A phenylalanine on a helix near the C-terminus of the transcriptional repressor NrdR is the landmark of this binding site. Around it lies a largely hydrophobic helical surface, and beyond that a second nonpolar patch bordered by lysines. The binder is a 65-residue minibinder. All structures and outcomes described here come from computational prediction, and none has been tested in the laboratory.

The target sequence is MKCPFCGFLDSQVKDSRPSEDGLTIKRRRFCPDCGGRFTTYERIEMRELFVIKKGGDKRLFDPSKLLKSMQVAARKRPVDAEQLEEIVSRITKKLEKYGEGEITSQAVGQLVMNELLKIDQVAYVRYASVYKDFAEASDFGKFIENLNITKDE

The starting binder is MRYTIERIELIDDVWYVYLRSADGRRRGVIEPAGPNGDFTREEAERLANIIINDPLLQRIFINPL

Structure prediction before any mutation:
Amino acid sequence: MKCPFCGFLDSQVKDSRPSEDGLTIKRRRFCPDCGGRFTTYERIEMRELFVIKKGGDKRLFDPSKLLKSMQVAARKRPVDAEQLEEIVSRITKKLEKYGEGEITSQAVGQLVMNELLKIDQVAYVRYASVYKDFAEASDFGKFIENLNITKDE
Amino acid sequence: MRYTIERIELIDDVWYVYLRSADGRRRGVIEPAGPNGDFTREEAERLANIIINDPLLQRIFINPL
């Protein structure tokens, strides 16, 4: 690594220690040319994830926007805000670990729908409206009939 | 109930489709949802037009004001 004091290109690592959480490595370095000592930190660089919309437009994946869309779908529903935050965290981690840097909006939508169906059918239907690309109200009616949405509300 | 779309607004990355009943006595709002929050005005309007034409969908999607 280049010495920040004299510009010598081959500064040496003398000590390496992981941080308490294990996600950062602290390295103590020495320049043999000028005798300078300095510390560097190595952290994990997560790759950027992109969402590809139906028309081919490409947008950066944004967990806060995903959370917002779910909150809107769950408006006036008995859904805990913490539940939605946990769902977003799980989906984000899955996409970061197993994604190839790009994912379709349909695939993201399916992940969300799978989670919402477990917690609130109305929120699920509201969210599914974009994913299913319903052309007519009859298509919606068939989709809803399969869910047995209760009249408890 | 018959509704018409009164206006469509984007506020803090959330679409609001404001509705008024044909007799003018009731108001409502639809907040369309979409993956990653990138829902367009055209998508919001298209969905709202489907919703206002079906009484069951009105009950599911329209929040009274």

At the outset, binder residues Leu47, Ile50, Leu57 and Phe61 gather around that phenylalanine, target Phe140. The binder's strands reach target Val72 and Arg75, while the loop after its third strand extends toward target Val51 and Ser105. Each step makes one or more substitutions in the parent, meaning the best design so far.

E31D is predicted to impair binding, so the starting design remains the parent. Binder Glu31, on the third strand, lies against target Arg75 and forms a salt bridge with it. Aspartate keeps the charge but is a methylene shorter, so it may lack the reach. The variant cannot be placed reliably on the target, which leaves that explanation tentative.

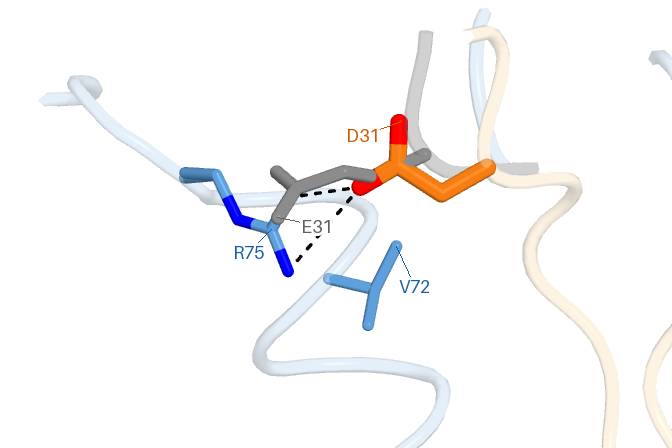
E31D beside target Val72 and Arg75, with the old side chain in gray, the new one in orange and target residues in blue. Throughout, dashed lines are the polar contacts of just the one model drawn; some don't hold up in repeat predictions, and the text doesn't count them.

With N36F+F39M, computed binding goes up sharply, and the pair is carried forward. In the binder loop, Asn36 touches target Val51 and Phe61 and hydrogen-bonds to the target backbone. Phe36 gives up those bonds but extends its packing to target Ser105 and Val108, while its backbone bonds to target Lys53. Binder Met39 rests on target Val130, as Phe39 does before it, and binder Asp13 gains a salt bridge to target Lys65. Burial of the new ring in a mostly nonpolar patch is a plausible cause, though this step does not separate the substitutions.

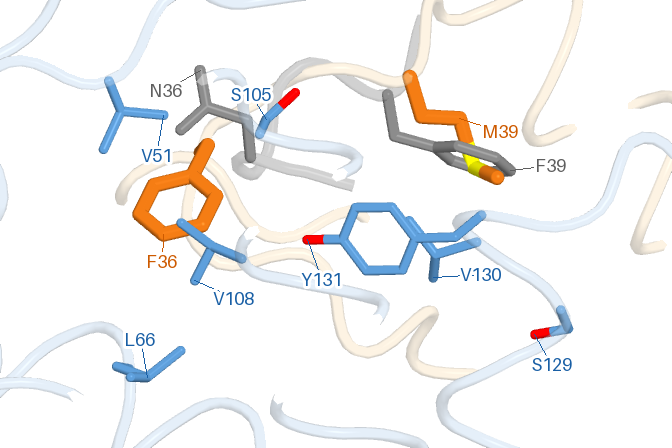
N36F+F39M, with the old binder superposed on the new pose, among target Val51, Leu66, Ser105, Val108 and Val130.

G37E leaves predicted binding about where it is and is not kept. Binder Gly37 grazes target Lys53, whereas the glutamate only brushes target Val130. Despite the lysines nearby, the new carboxylate finds no salt bridge, and a few contacts gained elsewhere bring no net benefit.

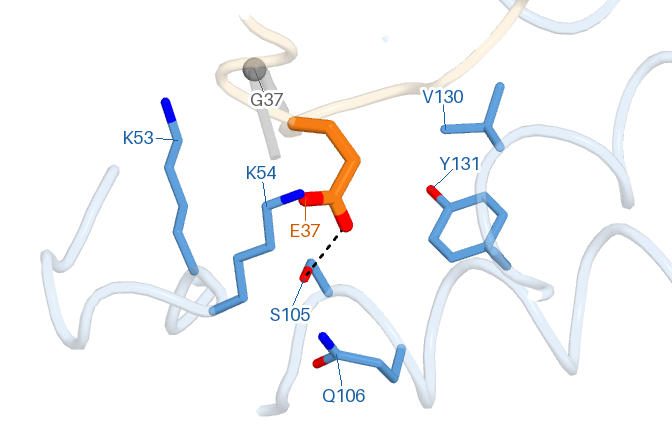
G37E with target Lys53, Lys54, Ser105 and Val130.

F36D+I50L is expected to hurt badly, and the parent stands. Binder Asp36 pairs with target Lys53 and leans on Lys65, abandoning the ring's contacts with target Val51, Phe61, Ser105 and Val108. On the binder's first helix, Leu50 keeps target Glu136 but loses Ala137 and Phe140, which isoleucine reaches. Both nonpolar patches lose packing, so either substitution could be responsible, and the new salt bridges evidently do not compensate.

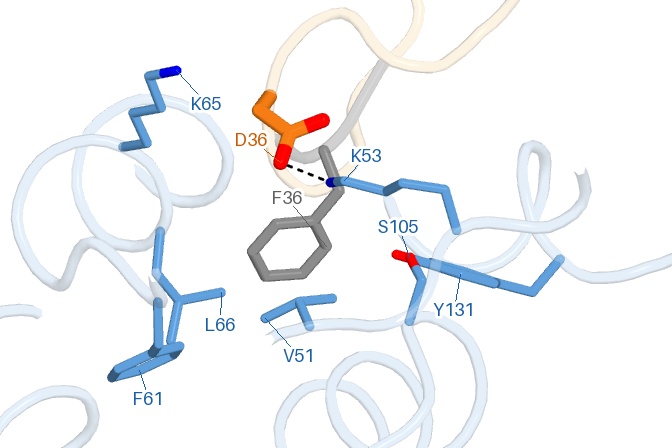
F36D among target Val51, Lys53, Phe61, Lys65 and Ser105.

By the model, F61I makes the design far less likely to bind, and it is dropped. Binder Phe61, on the second helix, fits among target Val125, Arg126, Ser129 and Phe140. The isoleucine variant has no dependable bound arrangement from which to read contacts. A shorter, β-branched side chain probably cannot fill the space that the flat ring occupies.

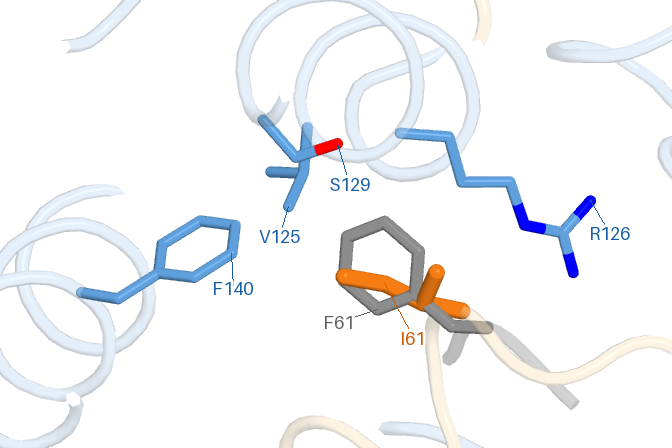
F61I facing target Val125, Arg126, Ser129 and Phe140.

Y16R is predicted to improve binding and joins the parent. Tyr16, on the binder's second strand, makes only glancing contact with target Lys68, and the arginine has no consistent partner. The gains appear elsewhere: binder Val14 settles on target Val72, and binder Asp54 and Leu57 on target Ala137. The effect may be indirect, since the arginine's own contacts do not explain it.

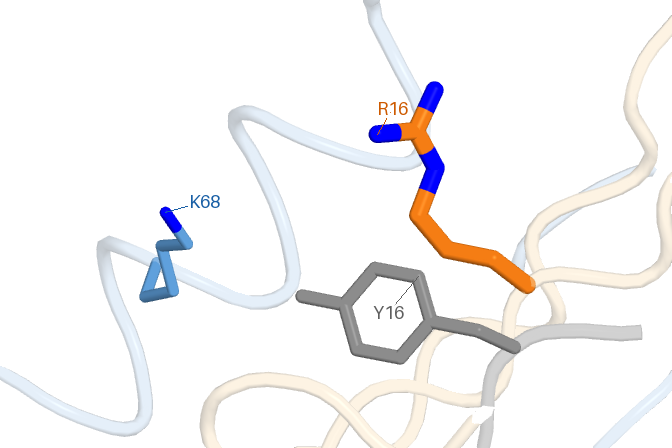
Y16R near target Lys68.

Computed binding goes down with G34Q+R59Y, and neither substitution is retained. Binder Gln34 skims target Ser69 and Val130, much as glycine does. On the binder's second helix, Arg59 has a salt bridge to target Glu153, which tyrosine exchanges for packing against target Lys151. Losing the charge pair could be the cost, but binder Ala33 also shifts from target Val72 to Tyr127, so the neighbouring glutamine may share the blame.

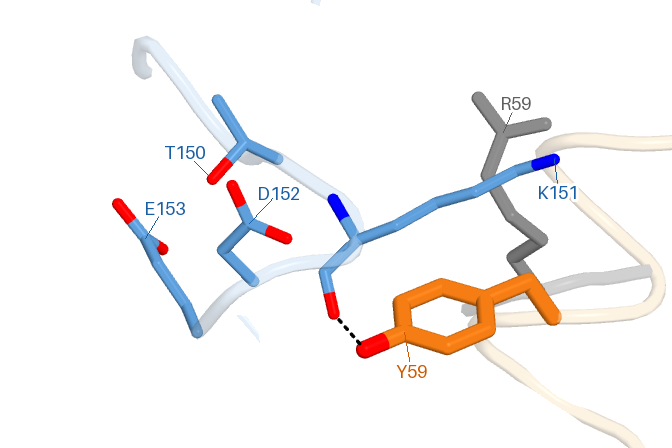
R59Y alongside target Thr150, Lys151, Asp152 and Glu153.

P32F is expected to help, and this variant becomes the parent. Pro32, on the binder's third strand, scarcely reaches target Val130, whereas phenylalanine lies against target Ser129. Binder Asp12 also gains a salt bridge to target Lys68, although binder Glu43 loses one to target Lys54. The larger side chain seems to close a gap between the strand and the target helix.

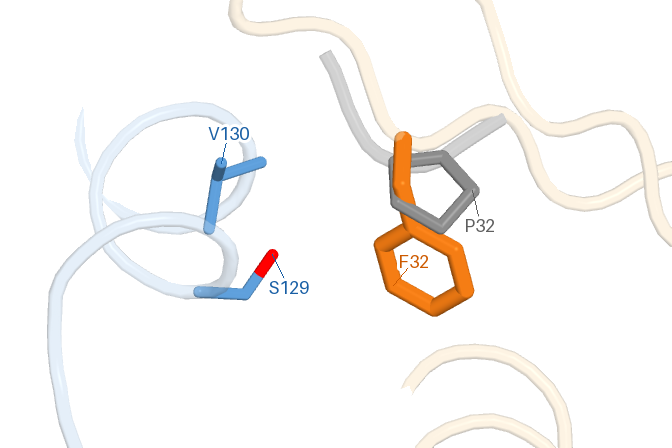
P32F next to target Ser129 and Val130.

F61L is predicted to be damaging, so the phenylalanine stays. Binder Leu61 still meets target Arg126 and Phe140 but loses Val125 and Ser129, and binder Leu47 slips off target Phe140. Leucine is hydrophobic and well suited to a helix, so this result and the one for isoleucine suggest that the site needs the breadth of the ring.

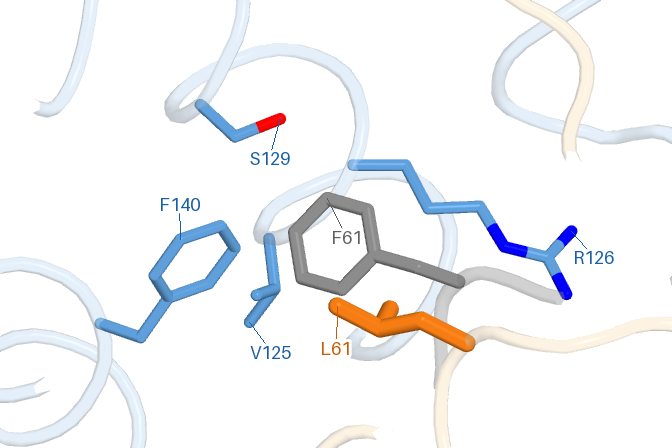
F61L with target Val125, Arg126, Ser129 and Phe140.

F32L lowers computed binding and is set aside. Binder Leu32 loses the ring's contact with target Ser129 and only grazes target Val72 and Val130, while binder Pro35 comes away from target Lys65 and Ser69. Like proline, leucine appears too small to span the distance to the helix.

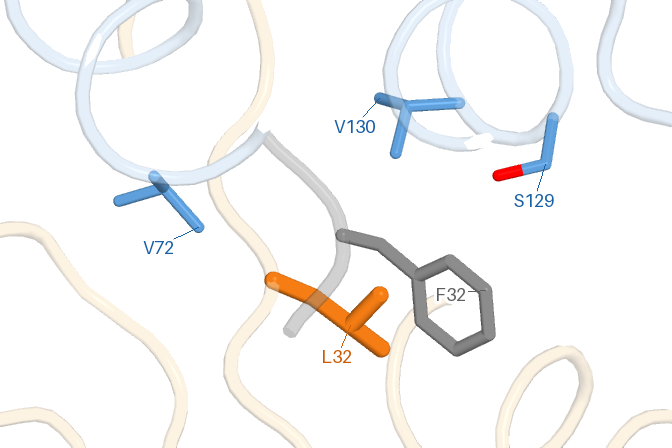
F32L near target Val72, Ser129 and Val130.

L57M is predicted to be tolerated, with no advantage that would change the parent. Leu57, on the binder's second helix, contacts target Phe140; methionine keeps that contact and adds target Ile144. Either nonpolar side chain seems to cover this surface adequately.

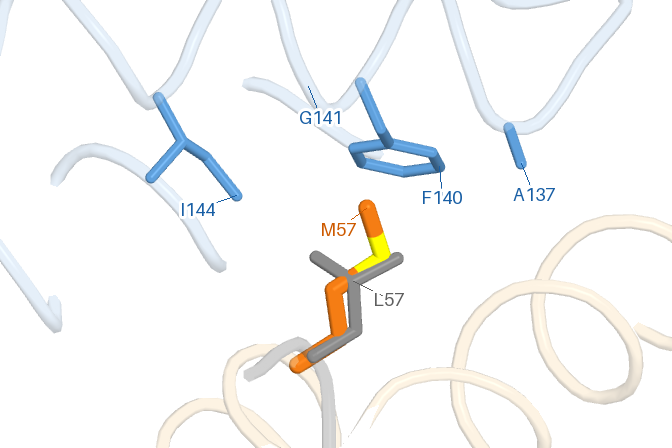
L57M beside target Ala137, Phe140, Gly141 and Ile144.

D13E makes no appreciable difference to computed binding and is not adopted. Either acid in this binder loop forms a salt bridge with target Lys65, and glutamate also lies along the lysine. A loop facing a flexible lysine can presumably accommodate the extra methylene.

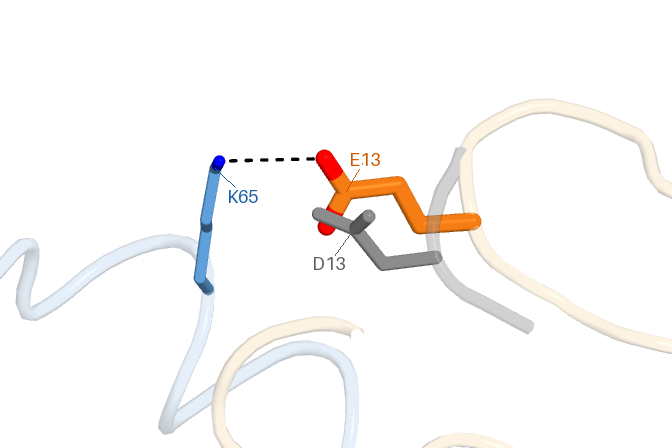
D13E opposite target Lys65.

G34D is predicted to be advantageous and is carried forward. Binder Asp34 itself hardly touches target Val130, and glycine's contacts are just as faint, so direct packing does not account for the gain. Nearby, the backbone of binder Gly37 acquires a hydrogen bond to target Lys53, and binder Glu31 settles against target Arg75, while some other loop contacts lapse. Replacing glycine may restrict the loop to a more suitable shape; if so, any such benefit from glutamine is masked in G34Q+R59Y.

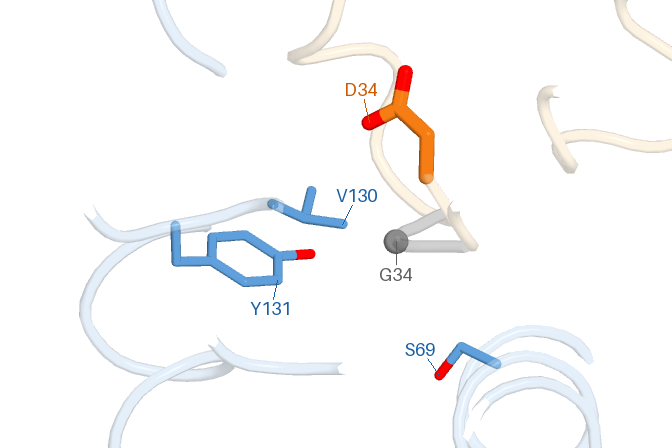
G34D with target Ser69, Val130 and Tyr131.

I51V is neutral by the model, and the parent keeps isoleucine. Neither side chain at this position on the binder's first helix makes lasting contact with the target, so trimming a carbon takes nothing directly from the interface.

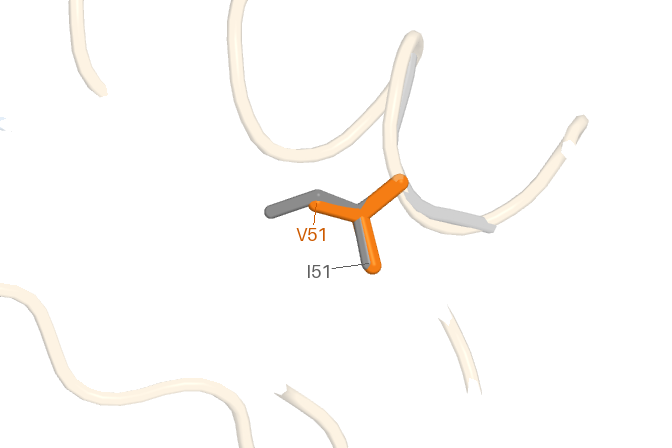
I51V, with no target residue close enough to be drawn.

With G37A+M39L, computed binding holds level and the parent is unchanged. Binder Ala37 preserves the hydrogen bond to target Lys53, as a bond made by the backbone readily can. Binder Leu39 takes over methionine's contact with target Val130, a surface that seems to accept several kinds of hydrophobic partner.

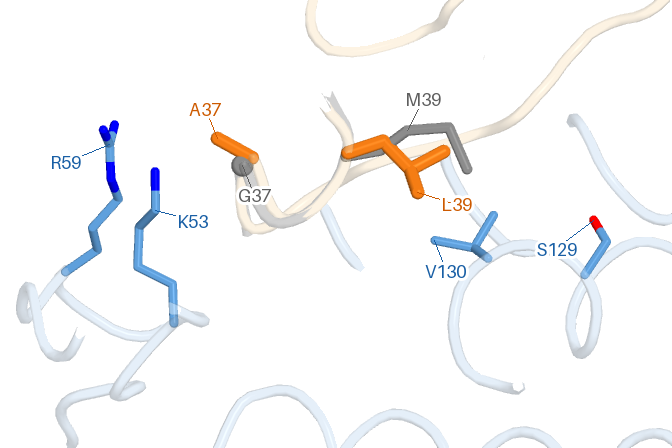
G37A+M39L among target Lys53, Arg59, Ser129 and Val130.

P64R is expected neither to help nor to hurt, and it is left out. Close to the binder's C-terminus, both proline and arginine hydrogen-bond to target Lys76 through the backbone, which probably explains why so different a side chain matters so little.

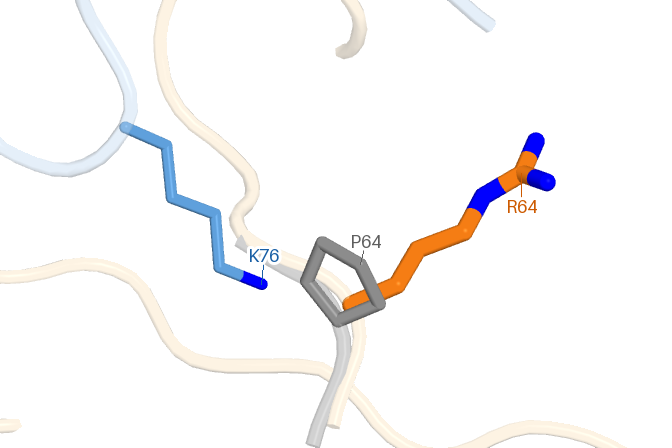
P64R beside target Lys76.

R59K has essentially no effect on predicted binding, so arginine remains. In this parent, binder Arg59 only brushes target Asp152 and Glu153, and lysine finds no regular partner. The positive charge is conserved, and there is by now no firm salt bridge to lose.

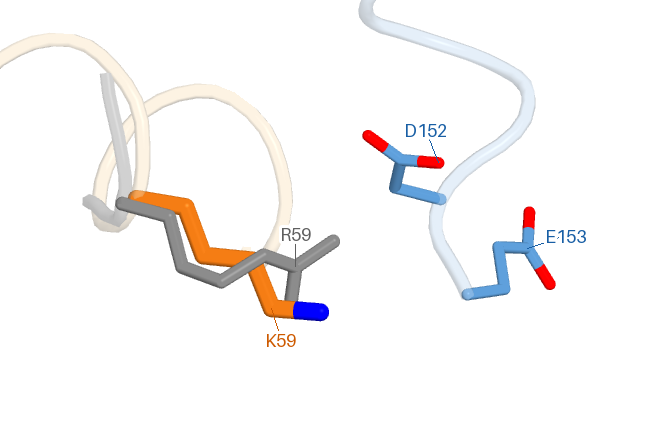
R59K near target Asp152 and Glu153.

D34V is about as likely to bind as the parent, by the model, and is not taken up. Binder Val34 skims target Val130 just as aspartate does. Binder Leu56 gains target Ile144, while several contacts disappear, including that of binder Phe32 with target Ser129 and the bond from binder Gly37 to target Lys53. Valine's equal showing argues that neither the negative charge nor that hydrogen bond is essential to the advantage over glycine.

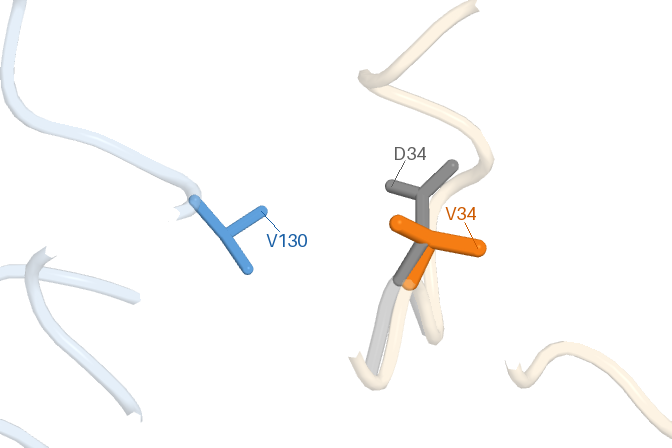
D34V next to target Val130.

P35E+F36D is predicted to impair binding severely and is rejected. Binder Pro35 lies against target Lys65 and Ser69; glutamate instead contacts target Leu66 and Ser69 and hydrogen-bonds to Ser69 and Tyr127. Binder Asp36 pairs with target Lys53 and bonds to Ser105, but gives up the ring's packing on target Val51, Leu66 and Val108. Both variants containing F36D fare very poorly, which points to the lost hydrophobic burial, although that substitution is never made alone.

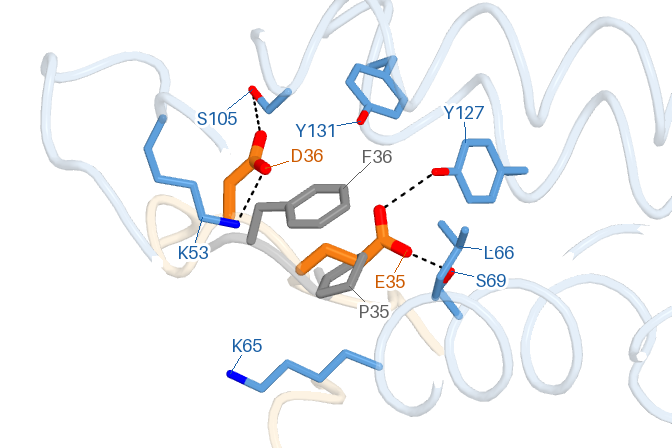
P35E+F36D among target Lys53, Leu66, Ser69, Ser105 and Tyr127.

The best design overall carries Y16R+P32F+G34D+N36F+F39M. Its predicted binding is far better than that of the start, and its interface is modelled with confidence.

Its sequence is MRYTIERIELIDDVWRVYLRSADGRRRGVIEFADPFGDMTREEAERLANIIINDPLLQRIFINPL

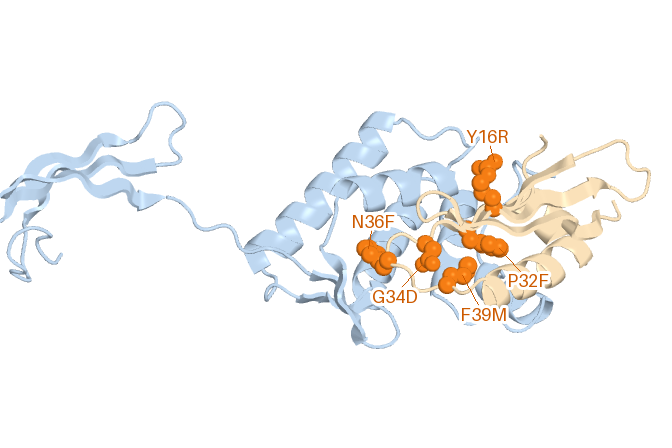
The whole final complex, with the target in pale blue, the binder in pale orange and the side chains that differ from the start as orange spheres.

Against NrdR, the predictions favor aromatic side chains at three binder positions. Phe61 fits among target Val125, Arg126, Ser129 and Phe140, Phe32 reaches target Ser129, and Phe36 covers target Val51, Leu66, Ser105 and Val108. Single substitutions support the first two, while the case for Phe36 rests on paired ones. Binder Leu47, Ile50 and Leu57 complete the nonpolar cover of target Phe140. At the rim, the favored designs set acids against the target's basic residues: binder Glu31, apparently needing its full length, meets target Arg75, binder Asp12 meets target Lys68, and either acid at binder position 13 meets target Lys65.

The predictions also prefer arginine to tyrosine at binder position 16, and aspartate or valine to glycine at 34, for reasons that direct contacts do not reveal. They leave room for conservative changes at binder positions 39, 51, 57 and 59, and for larger ones at 37 and 64, where the backbone makes the contact. What they disfavor is shortening binder Glu31, reducing the rings at 32 or 61 to aliphatic side chains, and trading the hydrophobic packing at 36 for a charge, even one that finds a salt bridge.